# Minibinder substitutions against a Lacibacter oxidoreductase

The target is an NAD(P)H-dependent oxidoreductase from Lacibacter.

Target sequence, possibly a single domain: MKRILAICASNKPNSINRLLLSAACLKLTGAEVQTMLLSDVSIPFYNELIEENEGVPGEVLRIHQTFTEADGFVLACPEHNGLPPAVFKNLYDWLSRINQRVFADKPVMLLSTSPGENGGASNLSLIRELLPRWGGIPAGFFALGKFYSNFHSSEKRITNPLLNLMLDQEIAVFESAIHHPQFA

Starting binder: NEEEFEEIFERMVKRFEKIFESFKELEKEADEEDKKMFERQFERLEKVYEKFLKNFKELKEERIMKRRR

A model of the two together, with the target as the first chain:
Amino acid sequence: MKRILAICASNKPNSINRLLLSAACLKLTGAEVQTMLLSDVSIPFYNELIEENEGVPGEVLRIHQTFTEADGFVLACPEHNGLPPAVFKNLYDWLSRINQRVFADKPVMLLSTSPGENGGASNLSLIRELLPRWGGIPAGFFALGKFYSNFHSSEKRITNPLLNLMLDQEIAVFESAIHHPQFA
Amino acid sequence: NEEEFEEIFERMVKRFEKIFESFKELEKEADEEDKKMFERQFERLEKVYEKFLKNFKELKEERIMKRRR
């Protein structure tokens, strides 16, 4: 049984990206999924003086351990001004102090959604480019535009059949990679 | 183990085949303007599937070679 860490990188607990994350994870088979919400993470803004005087926060050490134990990641990351949210960057900055290869050379599926047409695709493309540097193997990429038109919140599913099938395709890419990383 | 390897392969083949069939069903109902989009998705799906089959064949051959060593 593969262990998948599903991460919602929103700074809000009630994020549409959390709903997309849930819908994608429901399509996974043969995997144990653990969900982490960055809105629940409480760590200081990274500062070299904090690190020098107090060391790496205990919560960061626990999250690092969870990352190390994962066989793959599903990252739902909203777009803030064309970039990842500050909470994600901050967690990355702290984790990189332990090991620069934050994703432990594991497959990472990228998800994003927004009310607008592009669904956060610009931010996701940036993350996809950076993933190999971060120790991640890009394995699946899906941006859902027009969230409120294309997603049924209570059933946690994409309502547009073509878009849903495109997500199925990306899930297949990710599942291939978590079993054999060279499939990515 | 070898049974898990073959089970994973069979499951992934079925997933790809179902995705192909679903695209074909949607294409039957598509407007003429949507045909270019379906062609691009079919081409992408074919590339992904061909890569999966190639890599799986290579992994299977590696497992056979390890048994002879």

All structures and binding effects described here come from computational prediction, not laboratory measurement.

## M12Y, F38H and N55D

On binder helix 1, Met12 rests against the target's Ala172, Glu175 and Ser176. On helix 2, Phe38 grazes target Leu162, while Asn55 touches target Phe183 and hydrogen-bonds to the Gln182 backbone. The predicted outcome of M12Y, F38H and N55D together is a large loss of binding. The mutant has no reliable bound structure, and no substitution can be singled out.

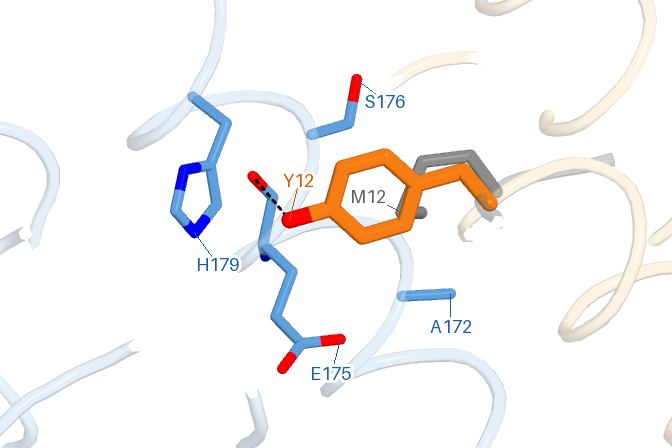
M12Y, with the old side chain gray, the new one orange, and target Ala172, Glu175, Ser176 and His179 blue. Each close-up shows one of several predicted models, with close polar atoms joined by dashes; the description keeps to bonds found in a majority of the models.

## F9N, F23Y and N55Y

On binder helix 1, Phe9 has no consistent partner and Phe23 lies against target Leu162 and Leu165; Asn55 meets target Gln182 and Phe183. Where F9N, F23Y and N55Y are made, predicted affinity climbs, and all three carry forward.

Asn9 hydrogen-bonds to target His180, Tyr23 keeps the leucine contacts and adds a hydrogen bond to target Gln169, and Tyr55 lies against target His180, Gln182 and Phe183. Any of these could contribute.

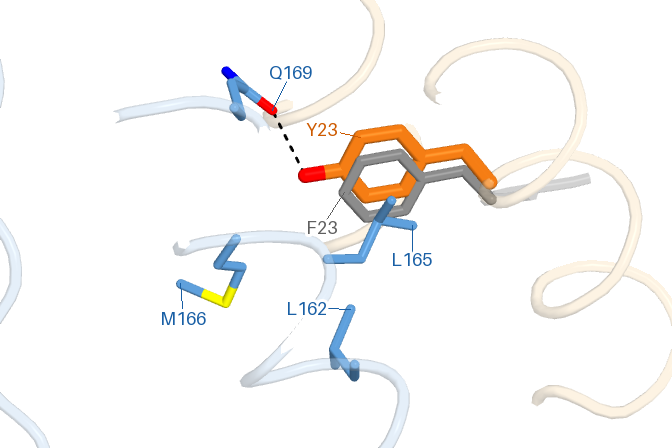
F23Y beside target Leu162, Leu165, Met166 and Gln169.

## R15K

Binder Arg15, on helix 1, forms a salt bridge with target Glu175, touches Ala172 and hydrogen-bonds to the Lys27 backbone. Against the best design so far, the computed binding outcome for R15K is a gain, and it is kept. Lysine preserves the salt bridge and backbone bond, trading Ala172 for packing and a hydrogen bond with target Thr29. The shorter cation may fit better beside this loop.

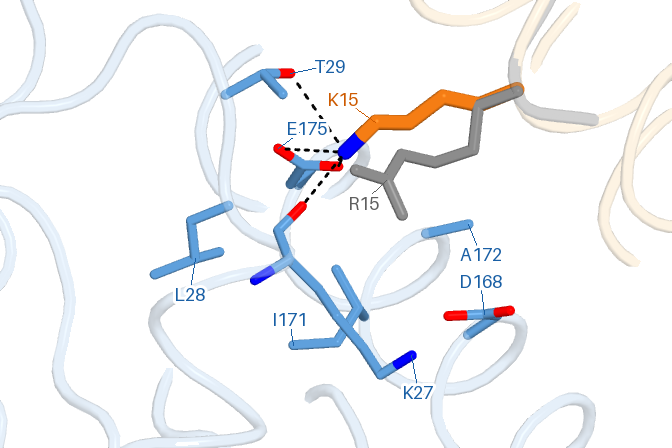
R15K among target Lys27, Thr29, Ala172 and Glu175.

## K15L

K15L replaces the binder lysine that links target Lys27, Thr29 and Glu175. The mutant is predicted to bind far less tightly than the best design so far, so Lys15 stays. No dependable pose emerges, plausibly because leucine's side chain offers neither charge nor hydrogen bonds.

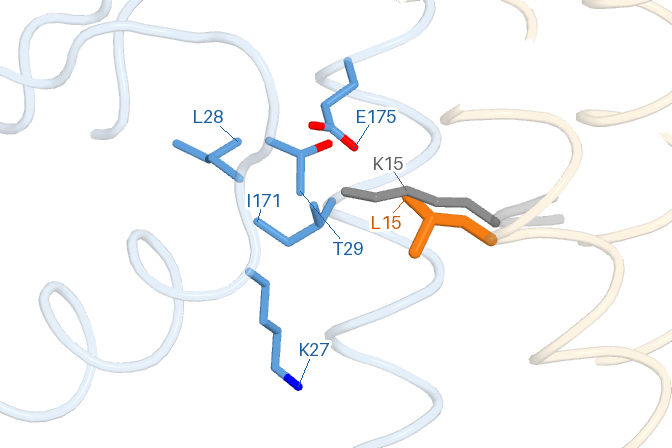
K15L, laid onto the earlier design's pose, near target Lys27, Thr29 and Glu175.

## M12Y

Binder Met12, now touching target Ala172 and Glu175, changes alone. M12Y versus the best design so far: predicted to be much weaker, and dropped. The mutant cannot be placed with confidence. A rigid ring probably crowds the target helix, which could also account for the earlier triple mutant's loss.

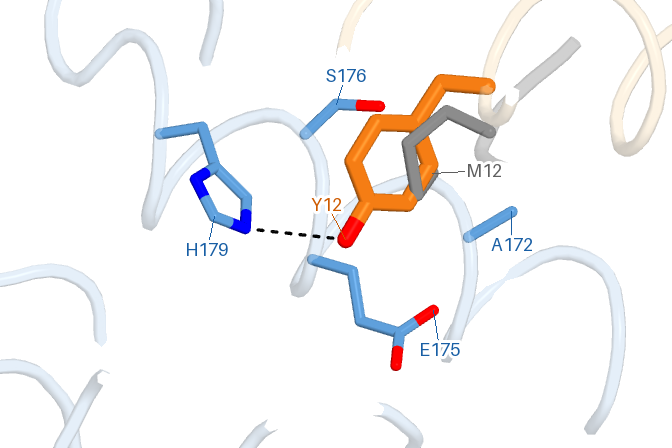
M12Y facing target Ala172, Glu175, Ser176 and His179.

## F38Y

Binder Phe38 leans on target Leu162. The modelled outcome of F38Y is no real change in binding, and it is not adopted. Tyr38 keeps the Leu162 contact while binder Tyr23 loses it, and the added hydroxyl seems to find no partner.

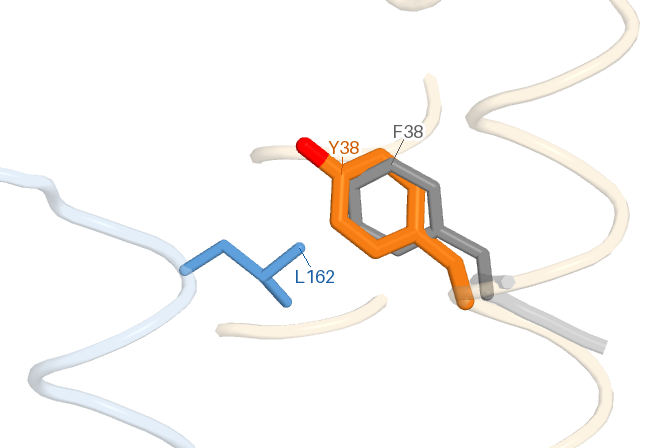
F38Y next to target Leu162.

## I8N

Binder Ile8, on helix 1, sits against target His179. With I8N, predicted affinity is preserved, and the design retains Ile8. Asparagine touches the same histidine, suggesting that this contact does not require a hydrophobic side chain.

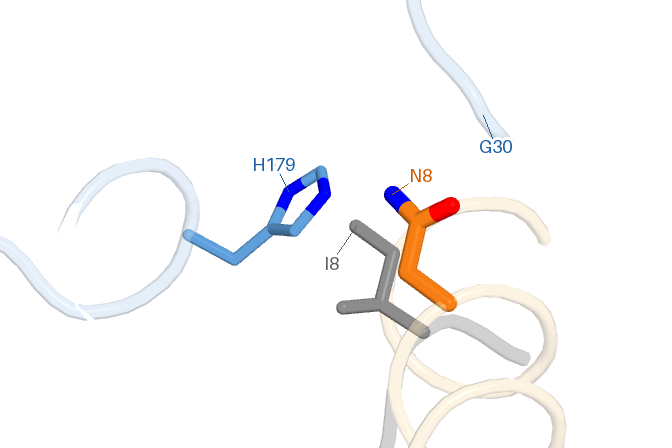
I8N near target Gly30 and His179.

## R11D

Binder Arg11, on helix 1, rests on target Thr29 and hydrogen-bonds to it and to His179. Compared with the best design so far, the predicted binding outcome for R11D is a loss, so Arg11 remains. Asp11 keeps only the Thr29 hydrogen bond. Aspartate may be too short to span both partners, and its reversed charge may also matter.

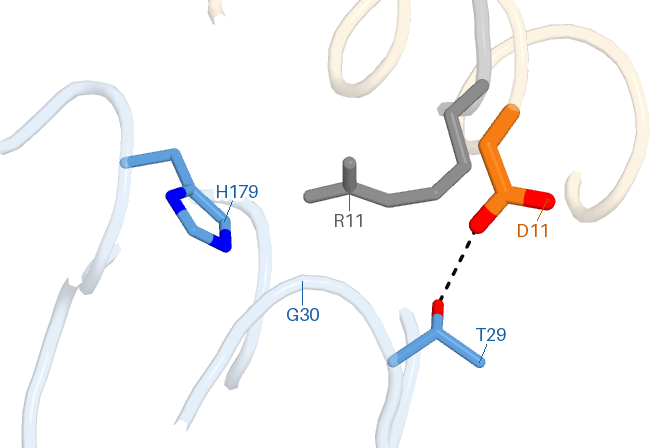
R11D beside target Thr29, Gly30 and His179.

## M12V

M12V shortens the binder side chain that covers target Ala172 and Glu175. This mutant is expected to bind less tightly than the best design so far and is set aside. Val12 only brushes target Ser176. With valine apparently too short and tyrosine too bulky, the site seems to suit methionine's slender, flexible reach.

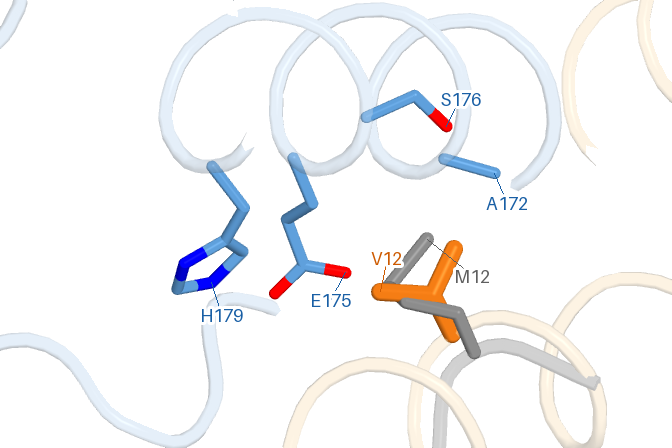
M12V opposite target Ala172, Glu175, Ser176 and His179.

## L59V

Binder Leu59, on helix 2, touches target His180. L59V versus the best design so far: equivalent in predicted binding, and not carried forward. Valine makes no lasting target contact, so leucine's packing here probably contributes little.

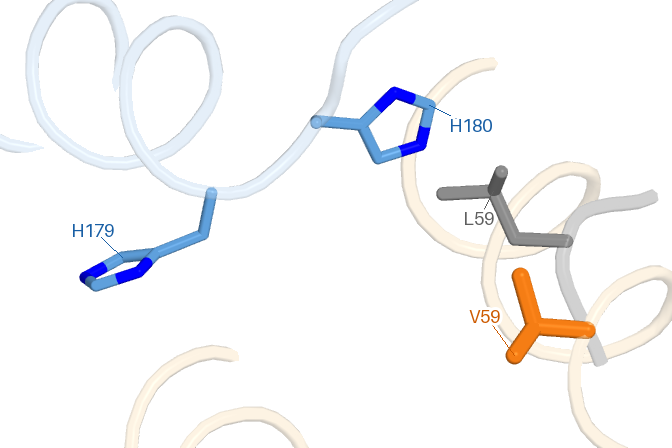
L59V near target His179 and His180.

## R11K and L26S

Binder Arg11 bridges target Thr29 and His179, while Leu26, farther along helix 1, meets target Pro161. The computed outcome of R11K with L26S is a large loss of binding, and neither is kept. No trustworthy complex emerges. Serine may forfeit hydrophobic packing, or lysine may miss arginine's hydrogen bonds; this mutant cannot separate the two.

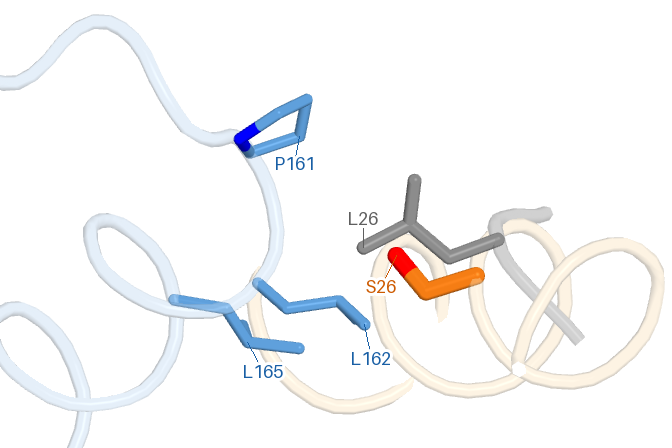
L26S with target Pro161, Leu162 and Leu165.

## L59D

The binder's Leu59, lying against target His180, becomes acidic. Where L59D is made, modelled affinity climbs, and the mutant becomes the best design so far. Asp59 both touches and hydrogen-bonds to His180, and binder Phe5 regains contact with that histidine. Since valine made little difference, the benefit likely comes from giving His180 a polar partner.

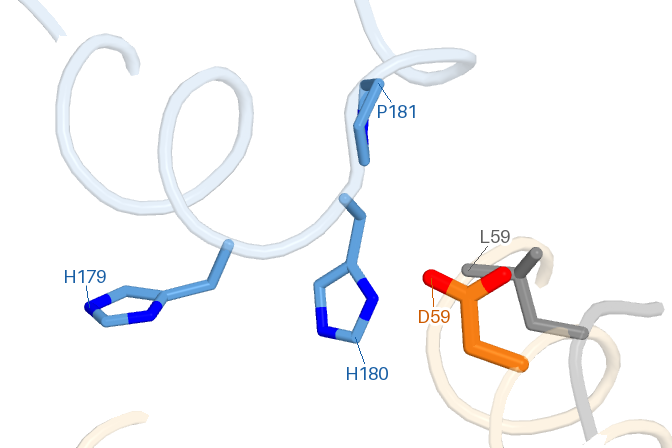
L59D beside target His179, His180 and Pro181.

## F16T

Binder Phe16, on helix 1, covers target Ala172. Relative to the best design so far, the predicted binding outcome for F16T is a large loss, so Phe16 stays. Thr16 has no stable target contact, although binder Gln41 gains hydrogen bonds to target Gln169. A large ring is probably needed to fill the space over the small alanine.

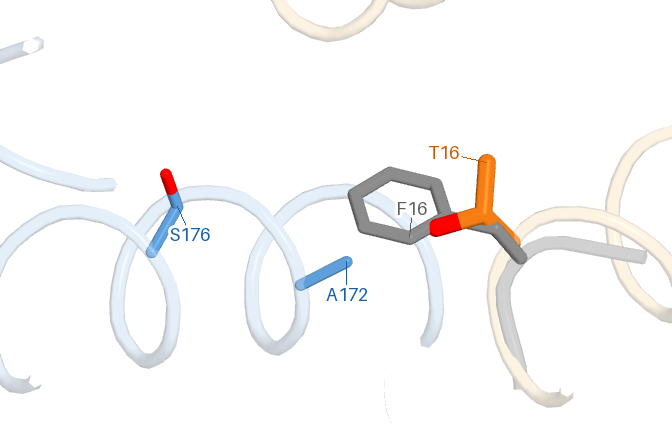
F16T facing target Ala172 and Ser176.

## L45A

L45A trims a leucine on binder helix 2 that lies against target Gln169. The mutant is predicted to bind much less tightly than the best design so far and is discarded. Ala45 still touches Gln169, so that contact alone does not explain the result. Contacts shift at binder Met12 and Val48, hinting that leucine's bulk helps seat both helices.

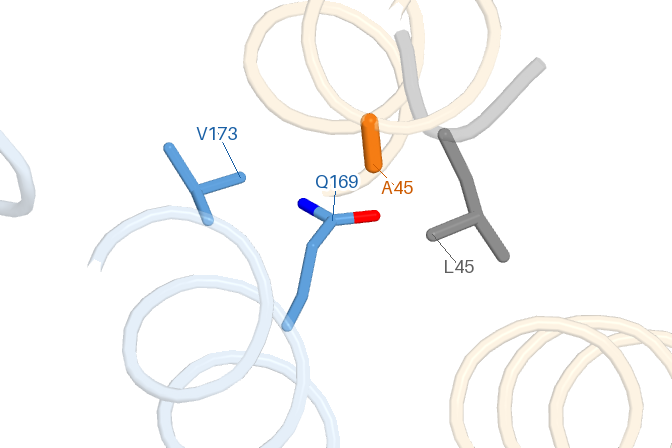
L45A near target Gln169 and Val173.

## N9H and K51Q

Binder Asn9 hydrogen-bonds to target His180, while Lys51, on helix 2, touches target Phe183 and hydrogen-bonds to its backbone. N9H with K51Q versus the best design so far: predicted to be weaker, and dropped. Gln51 keeps both interactions, whereas His9 loses steady contact. That points toward position 9, though losing lysine's charge could also contribute.

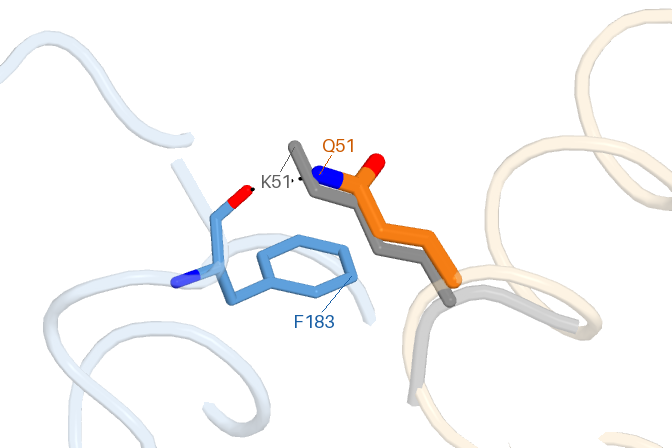
K51Q next to target Phe183.

## F38V and F56Y

On binder helix 2, Phe38 rests on target Leu162 and Phe56 on target His180. The predicted outcome of F38V with F56Y is a gain in binding, and both are kept. Val38 only skims Leu162, Tyr56 stays against His180, and binder Gln41 gains a backbone hydrogen bond to target Gln169. The helix may settle differently, but the contacts do not clearly explain the gain or assign it to either substitution.

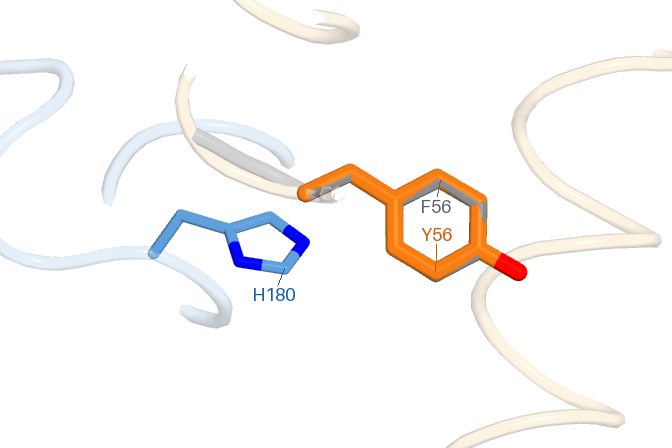
F56Y beside target His180.

## The resulting design

The best design overall carries F9N, R15K, F23Y, F38V, N55Y, F56Y and L59D. It has a confidently modelled interface and is predicted to bind far better than the starting binder.

Final sequence: NEEEFEEINERMVKKFEKIFESYKELEKEADEEDKKMVERQFERLEKVYEKFLKYYKEDKEERIMKRRR

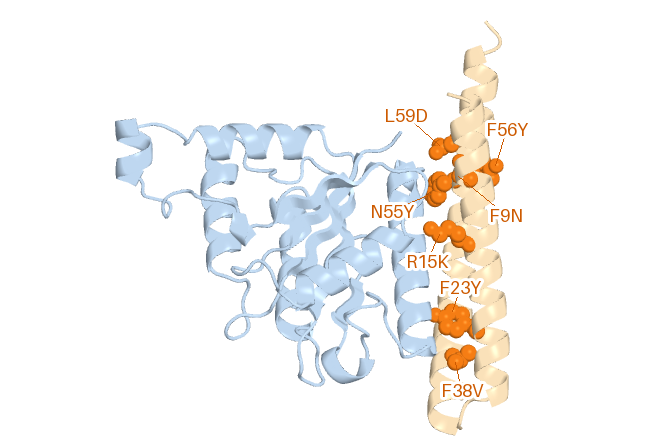
The whole final complex, with the target pale blue, the binder pale orange and side chains that differ from the start as orange spheres.

## What this target wants from a binder

Along the target helix that runs from Pro161 to His179, the predictions favor well-sized hydrophobic side chains on the binder: flexible Met12, aromatic Phe16 over target Ala172, and Leu45 against target Gln169. Beside them, they favor a cation at binder position 15, lysine over arginine, to engage target Glu175 and the Lys27 backbone. Arginine is preferred to aspartate at binder position 11, next to target Thr29.

Around target His180, they favor polar and aromatic partners. Binder Asp59 has the support of a single substitution, whereas Asn9, Tyr55 and Tyr56 are supported only in combinations, as are Tyr23 and Val38 near the other end of the site. Binder positions 8 and 38 appear tolerant.

The predictions argue against shrinking binder residues 12, 16 or 45, placing tyrosine at 12 or leucine at 15, and pairing R11K with L26S or N9H with K51Q.